Client: The target is bacterial cystathionine beta-lyase: MNVLSMHALIGAYSSDGRVWMEELKKVLESNINLVYSFFQNEVQGVSLRKPEGTYVVVPNFENWCKVHGRTFDELLRSGVEVGVLWRDGRQFHIPYGIRLALGLPTQKLEEVLHRLKQYVL

The starting nanobody is: QVQLQESGGGLVQAGGSLRLSCAASGSNIEDYVVGWYRQAPGKQRELVAVIFQEITLYADSVKGRFTISRDNAKNTVYLQMDSLRPEDTAVYYCNAENLDESPVDYWGQGTQVTVSS

Predicted starting complex, target first:
């Protein structure tokens, strides 16, 4: 008997959110791809590795800040001022990193990225 | 690493309302996928509602009657339960999962909701 298969099935039933969680992860994967493409194709000076096995996107703005002569705190505030939900990466021990919110409909994420490009970056 | 405490359960007549609270400590609740689950006697625990950032989802049995919400300043997730039915009688549990730690999750101790006919 495959004990792992039984526990995986039992886990799905005992945690009704497992099926729902997998659907959420698919939406988040799509949003990650959108953000990765944005920082690869539309913005210079921001480093971002496409995450594998995680659902967290923390682009690093160190080079961007140097090139544009802006402080990290100025960058953080400018995004917040245009309604971008992003979080200071220093609380996660990632200097110059900013975590982007991914838990939103893709059309709203596209608007967030548009505002970032037009008003912040 | 998050600790969860549910409150707000009680006895209510059918058609009435209750608001459940899931107060979090140790971490910012907005970073978690937070779900309300319920378990009636002799039944399996079932998902009721989930919130993550701006996404909410509901079980079909509670759509239009229950509303999940989050107050980040209070580090608390709520379940507003309206038009309650005897079939809603259960222990309600709050669950939080950080996607970076999946499938590790954290549970509250539960709060009893009893709907009398």
């Amino acid at each position: 008997m495959n004990v792992l298969s039984m526990h995986a099935l039992i886990g799905a039933y005992s945690s009704d959110g497992r099926v729902w969680m997998e659907e959420l992860k698919k939406v988040l994967e799509s949003n990650i791809n959108l953000v990765y493409s944005f920082f690869q194709n539309e913005v210079q000076g921001v480093s971002l590795r496409k995450p594998e096995g995680t659902y967290v996107v923390v682009p690093n703005f160190e080079n961007w800040c140097k090139v544009h002569g802006r402080t990290f705190d100025e960058l953080l505030r400018s995004g917040v001022e245009v309604g971008v939900l992003w979080r200071d990466g220093r609380q996660f021990h990632i200097p110059y990193g900013i975590r982007l919110a991914l838990g939103l409909p893709t059309q709203k994420l596209e608007e967030v990225l548009h505002r970032l490009k037009q008003y912040v970056l | 690493q998050v600790q969860l405490q549910e409150s707000g359960g009680g006895l209510v007549q059918a058609g009435g309302s209750l608001r459940l609270s899931c107060a979090a400590s140790g971490s910012n609740i907005e970073d978690y996928v937070v779900g309300w689950y319920r378990q009636a006697p002799g039944k399996q625990r079932e998902l009721v509602a989930v919130i993550f950032q701006e996404i909410t989802l509901y079980a079909d049995s509670v759509k239009g009657r229950f509303t999940i919400s989050r107050d980040n300043a209070k580090n608390t997730v709520y379940l507003q339960m309206d038009s309650l039915r005897p079939e809603d009688t259960a222990v309600y549990y709050c669950n939080a999962e950080n996607l970076d730690e999946s499938p590790v999750d954290y549970w509250g101790q539960g709060t009893q909701v009893t709907v009398s006919s």

Consultant: All structures and binding changes here are computed predictions, not measurements.

Client: Numbering each chain sequentially, our CDR1 Val33 touches target Trp20, Met21 and Leu24, while CDR2 Gln53 hydrogen-bonds to the target backbone at Leu102 and Gly103. Would V33M/Q53W be worth keeping?

Consultant: No, predicted binding declines. The variant finds no convincing placement. Either larger side chain may crowd the interface.

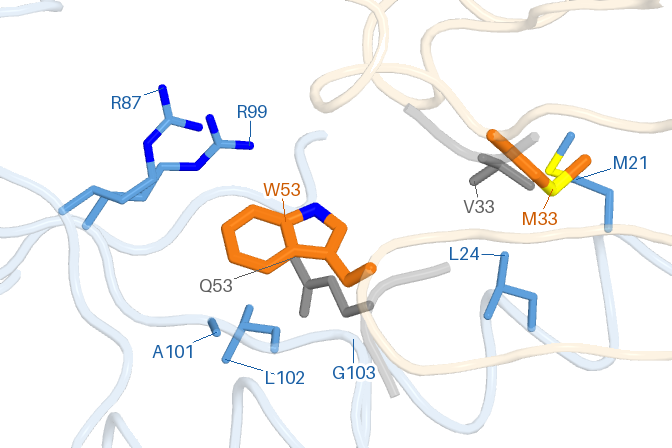
V33M/Q53W near target Met21, Leu24 and Gly103, with old side chains gray, new ones orange and target residues blue. Dashes in these pictures mark polar contacts in a single prediction; the text follows the consensus of the predictions, so the two can differ.

Client: Suppose I29V/E54A is present. Our Ile29 has no lasting contact; Glu54 touches target Leu85 and Leu104. How does the binder fare?

Consultant: About as well as before, by prediction, so neither swap stays. Ala54 loses that packing but keeps a backbone bond to target Gly103, which may matter more.

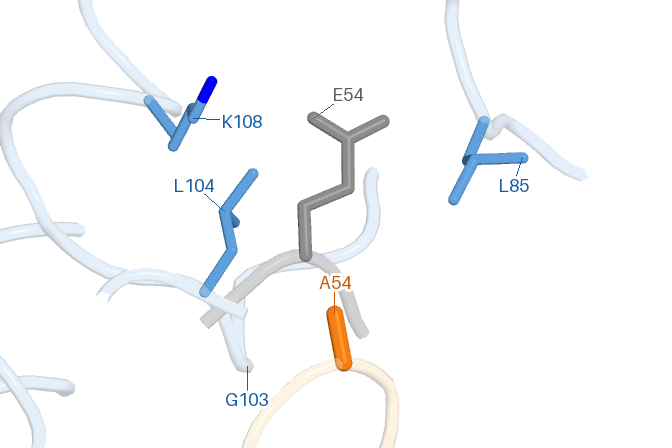
E54A beside target Leu85, Gly103 and Leu104.

Client: Our Ile55 lies against target Gly103 and Leu104, and the backbone of CDR3 Pro103 bonds to target Arg18. Does I55L/P103I gain or lose affinity?

Consultant: Neither; predicted affinity holds, and we keep the original. Leu55 adds target Pro105 and a backbone bond to Gly103, while our Ile103 makes no lasting contact. Gains and losses may cancel.

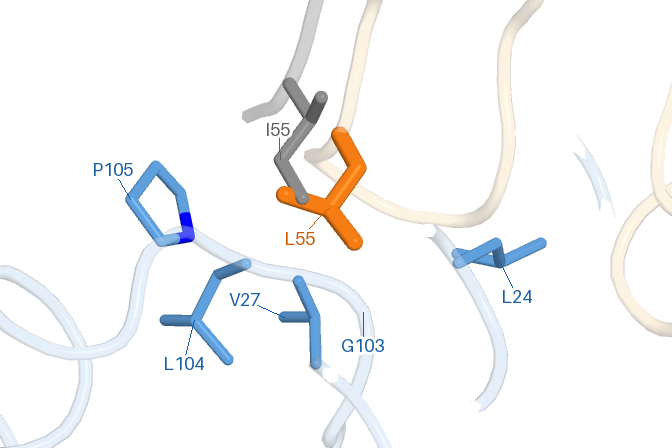
I55L beside target Gly103, Leu104 and Pro105.

Client: Our CDR2 Leu57 rests on target Trp20. Briefly, L57R and binding?

Consultant: It improves predicted binding and becomes the running best. Arg57 still rests on Trp20, and our Tyr37 leaves target Asp16. Arginine can pair favorably with aromatic rings, but the contacts alone don't explain the gain.

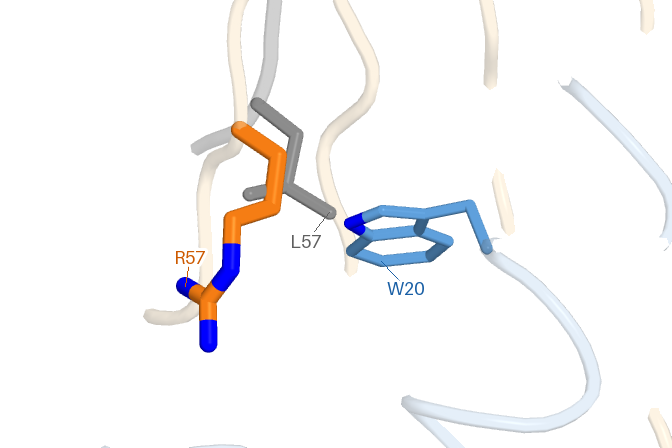
L57R beside target Trp20.

Client: Our Val33 touches target Met21 and Leu24, and CDR3 Asp100 touches target Thr54. Does V33L/D100L cost us anything?

Consultant: Yes, modelled binding weakens. Leu33 keeps the same partners and Leu100 meets target Val56 and Arg99, but the binder shifts, taking its Phe52 off target Leu24. Either swap might disturb the fit.

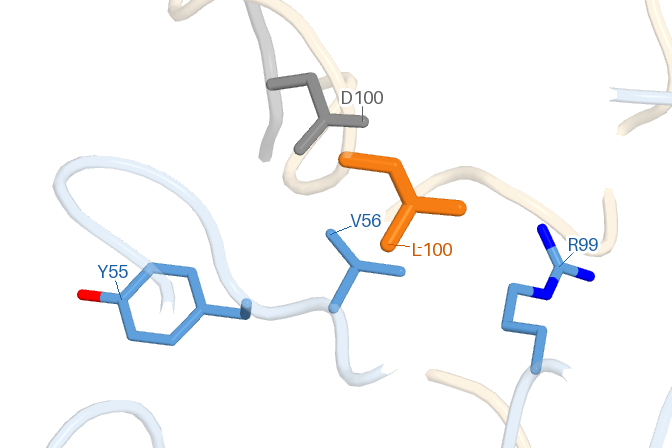
D100L near target Tyr55, Val56 and Arg99, with the old binder overlaid on the new pose.

Client: Our CDR3 Glu97 leans on target Met21. Would E97D be worth adopting?

Consultant: No, computed binding declines. Asp97 only grazes Met21, and our Ser102 loses its hydrogen bond to target Lys25. The charge is unchanged, so reach probably matters.

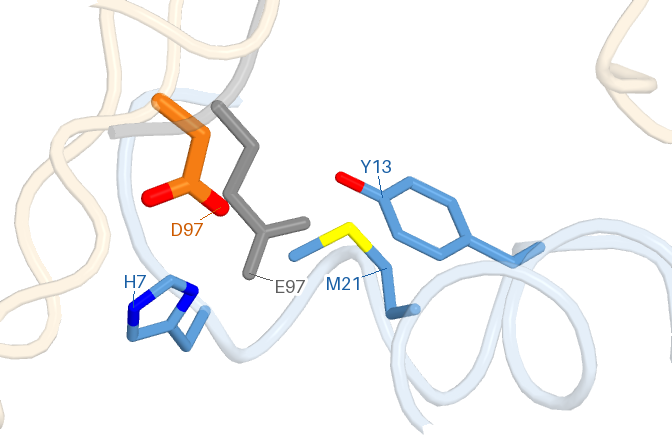
E97D near target His7, Tyr13 and Met21.

Client: Our CDR3 Leu99 sits against target Lys25 and Tyr55. Suppose we have L99Y: a better or poorer binder?

Consultant: A much poorer one is predicted, with no reliable bound arrangement. The ring is probably too bulky for this spot.

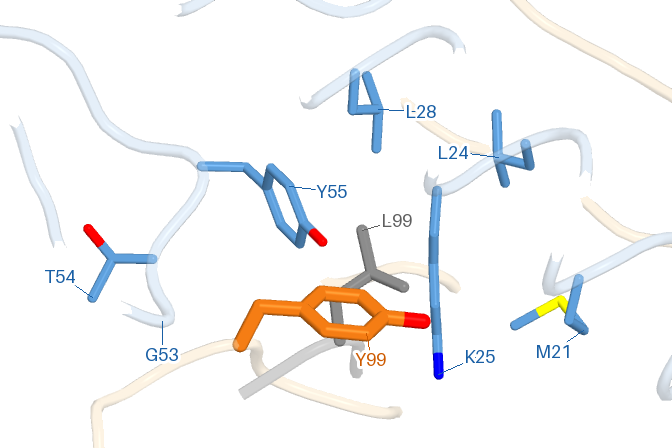
L99Y among target Leu24, Lys25, Leu28 and Tyr55.

Client: Our Ile55 touches target Trp20, Gly103 and Leu104, and Arg57 shares Trp20. Tell me whether I55L/R57M gains or loses affinity.

Consultant: Neither, by prediction, so the running best stands. Leu55 trades target Trp20 for Pro105, while Met57 touches target Leu4 and Trp20. The new packing may offset whatever arginine offers.

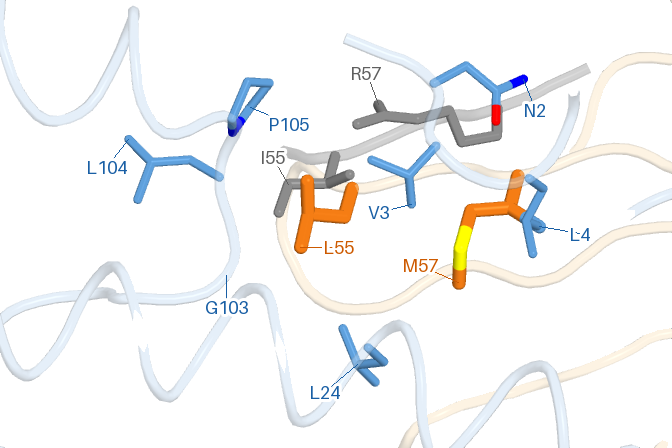
I55L/R57M near target Leu4, Leu104 and Pro105.

Client: Our Gln53 bonds to target Gly103, and Leu99 touches target Lys25 and Tyr55. In short, Q53E/L99I and binding?

Consultant: Predicted binding improves, and both swaps join Arg57. Glu53 touches target Ala101 and bonds to the backbone of Leu102 and Gly103. Ile99 adds target Met21, Leu24 and Leu28, so its branching may suit that helix, though the credit can't be divided.

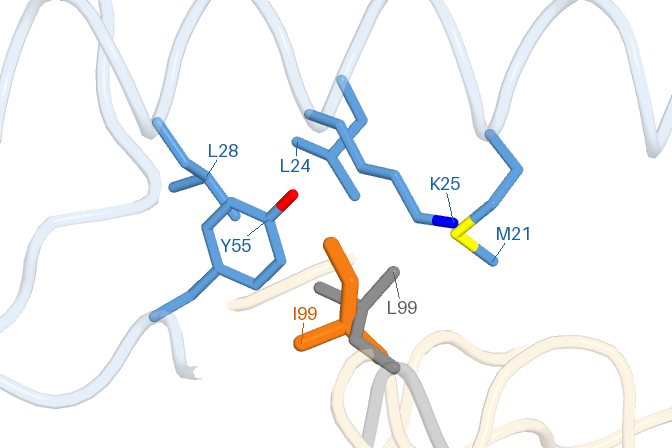
L99I among target Met21, Leu24, Lys25, Leu28 and Tyr55.

Client: Our Arg57 now forms a salt bridge with target Glu23, and our Glu97 with target Arg18. Does R57M/E97K cost any binding?

Consultant: Yes, it is expected to. Met57 and Lys97 still touch target Trp20 and Met21 respectively, but both bridges vanish. Losing those charge pairs is a plausible cause.

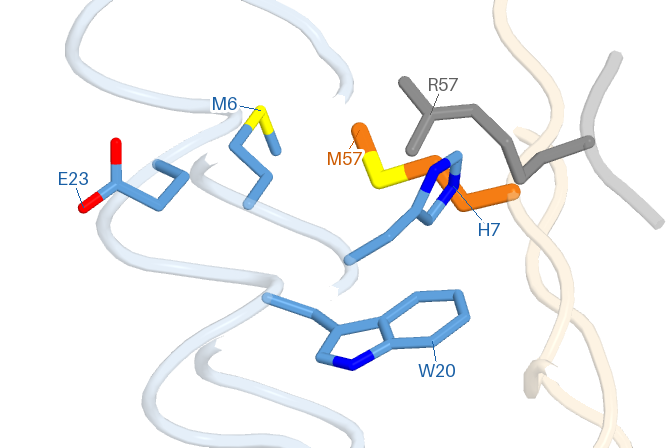
R57M near target Trp20 and Glu23.

Client: In CDR2, Val50 touches target Trp20, and Phe52 touches target Leu24, Leu28 and Gly103. Would V50L/F52Y be worth keeping?

Consultant: Yes, modelled binding improves, and both carry forward. Those contacts persist, Tyr52 hydrogen-bonds to target Arg99, and our framework Leu47 reaches Trp20. Together these may outweigh the helix contacts that our Val33 and Ile99 give up.

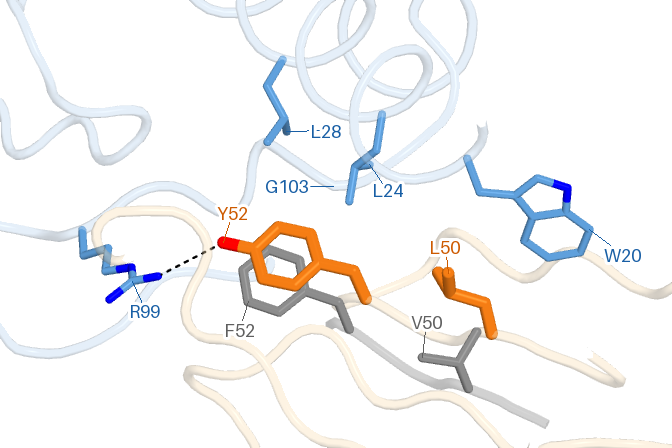
V50L/F52Y near target Trp20, Leu24, Leu28 and Arg99.

Client: Our Ile55 touches target Leu24, Gly103 and Leu104, while Asp100 hydrogen-bonds to target Thr54 and Tyr55. Supposing I55R/D100V, what sort of binder results?

Consultant: A far poorer one, by prediction. The binder shifts, Arg55 touches only target Trp20, and the backbone bond from this position to Gly103 disappears. Val100 lies along target Gly53 to Tyr55 without hydrogen bonds. Both swaps probably mismatch the local polarity.

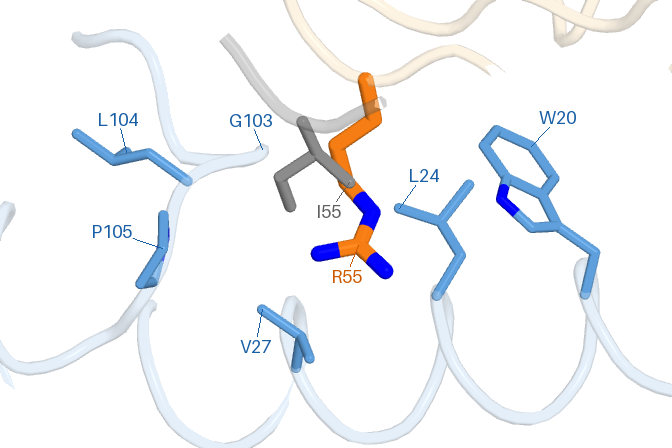
I55R near target Trp20, Leu24 and Leu104.

Client: Our Glu54 touches target Leu85 and Leu104 and pairs with Lys108; our Asp100 has those same hydrogen bonds. Does E54Y/D100Y gain or lose affinity?

Consultant: It loses predicted affinity. Both tyrosines find packing, but the bonds to target Lys108 and Thr54 go, and our Asp31 parts from target Arg87. The binder shifts, perhaps to accommodate the rings.

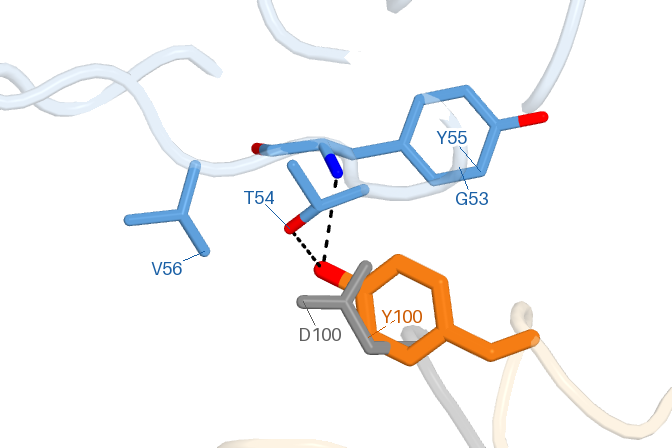
D100Y beside target Gly53, Thr54 and Tyr55.

Client: Our Ile99 nestles against target Lys25, Leu28 and Tyr55, while Pro103 just brushes target Arg18. Briefly, I99A/P103Q and binding?

Consultant: It severely impairs computed binding. Ala99 scarcely reaches Tyr55, Gln103 has no stable partner, and our Asp100 loses its bond to target Thr54. Lost packing at 99 seems the likeliest cause, although losing proline could also loosen the loop.

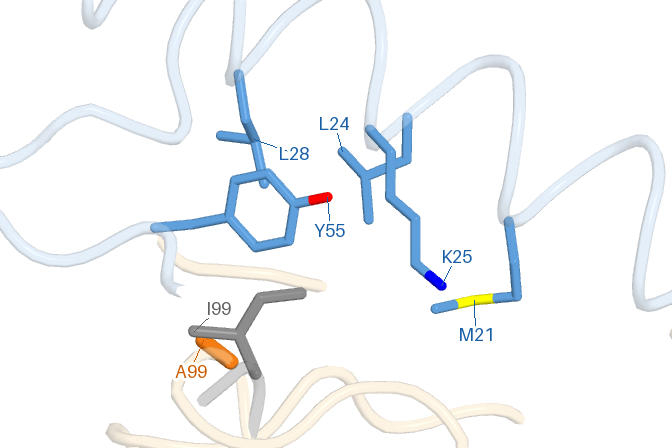
I99A among target Lys25, Leu28 and Tyr55.

Client: Our CDR1 Asp31 forms salt bridges with target Arg87 and Arg99, and Leu50 touches target Trp20. Does D31W/L50M cost us anything?

Consultant: No, it gains predicted binding and becomes the running best. Trp31 lies against both arginines and target Phe92, while Met50 stays on Trp20. A broad ring against these cationic and aromatic groups may more than replace the bridges, though Met50 could contribute.

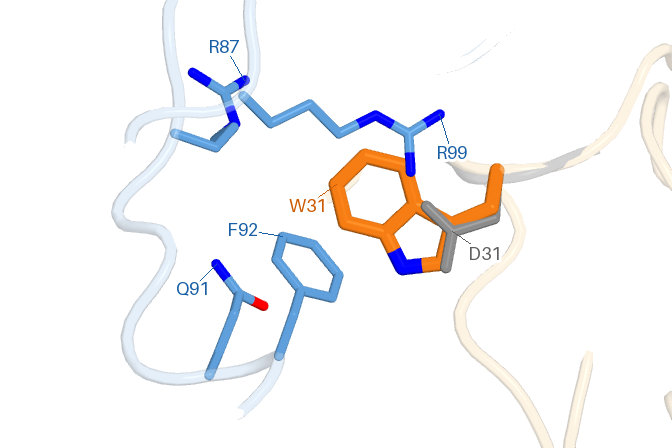
D31W near target Arg87, Phe92 and Arg99.

Client: Our Glu53 bonds to the target backbone at Leu102 and Gly103, and Arg57 engages target Trp20 and Glu23. Would E53Q/R57L be worth adopting?

Consultant: No, expected binding declines. Gln53 keeps the same contacts and Leu57 keeps Trp20, but the Glu23 bridge goes, as does our Asp100's bond to target Thr54. Those losses may explain it, though neither swap is isolated here.

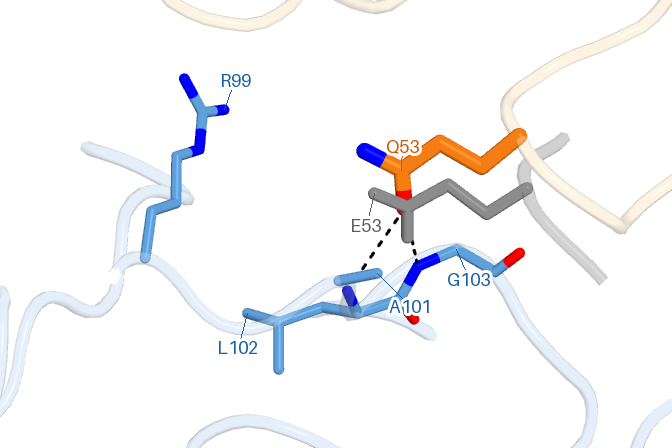
E53Q beside target Ala101, Leu102 and Gly103.

Client: Which design comes out best overall?

Consultant: The one carrying D31W/V50M/F52Y/Q53E/L57R/L99I, predicted to bind far better than the start, with a confidently modelled interface: QVQLQESGGGLVQAGGSLRLSCAASGSNIEWYVVGWYRQAPGKQRELVAMIYEEITRYADSVKGRFTISRDNAKNTVYLQMDSLRPEDTAVYYCNAENIDESPVDYWGQGTQVTVSS

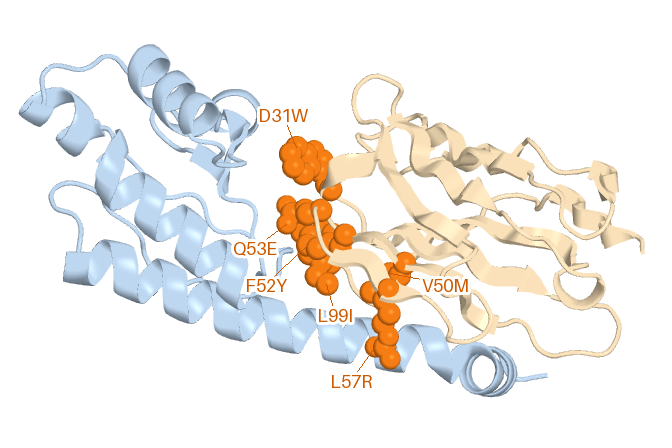
The final complex, with the target pale blue, the binder pale orange and changed side chains as orange spheres.

Client: What does this target want from a binder?

Consultant: The predictions favor hydrophobic cover for the target helix from Trp20 to Leu28, supplied by our Val33, Met50, Tyr52, Ile55 and Ile99. They also favor hydrogen bonds from binder positions 53 to 55 to the target backbone around Gly103. At the edges, they prefer an aromatic ring at binder position 31, arginine at 57 near target Trp20 and Glu23, glutamate's reach at 97, and hydrogen-bonding aspartate at 100.

They argue against tyrosine at 99 and shortening Glu97. Less certainly, because the swaps come paired, they disfavor alanine at 99, larger residues at 33, tryptophan at 53, positive charge at 55 or 97, and hydrophobic or aromatic replacements at 100.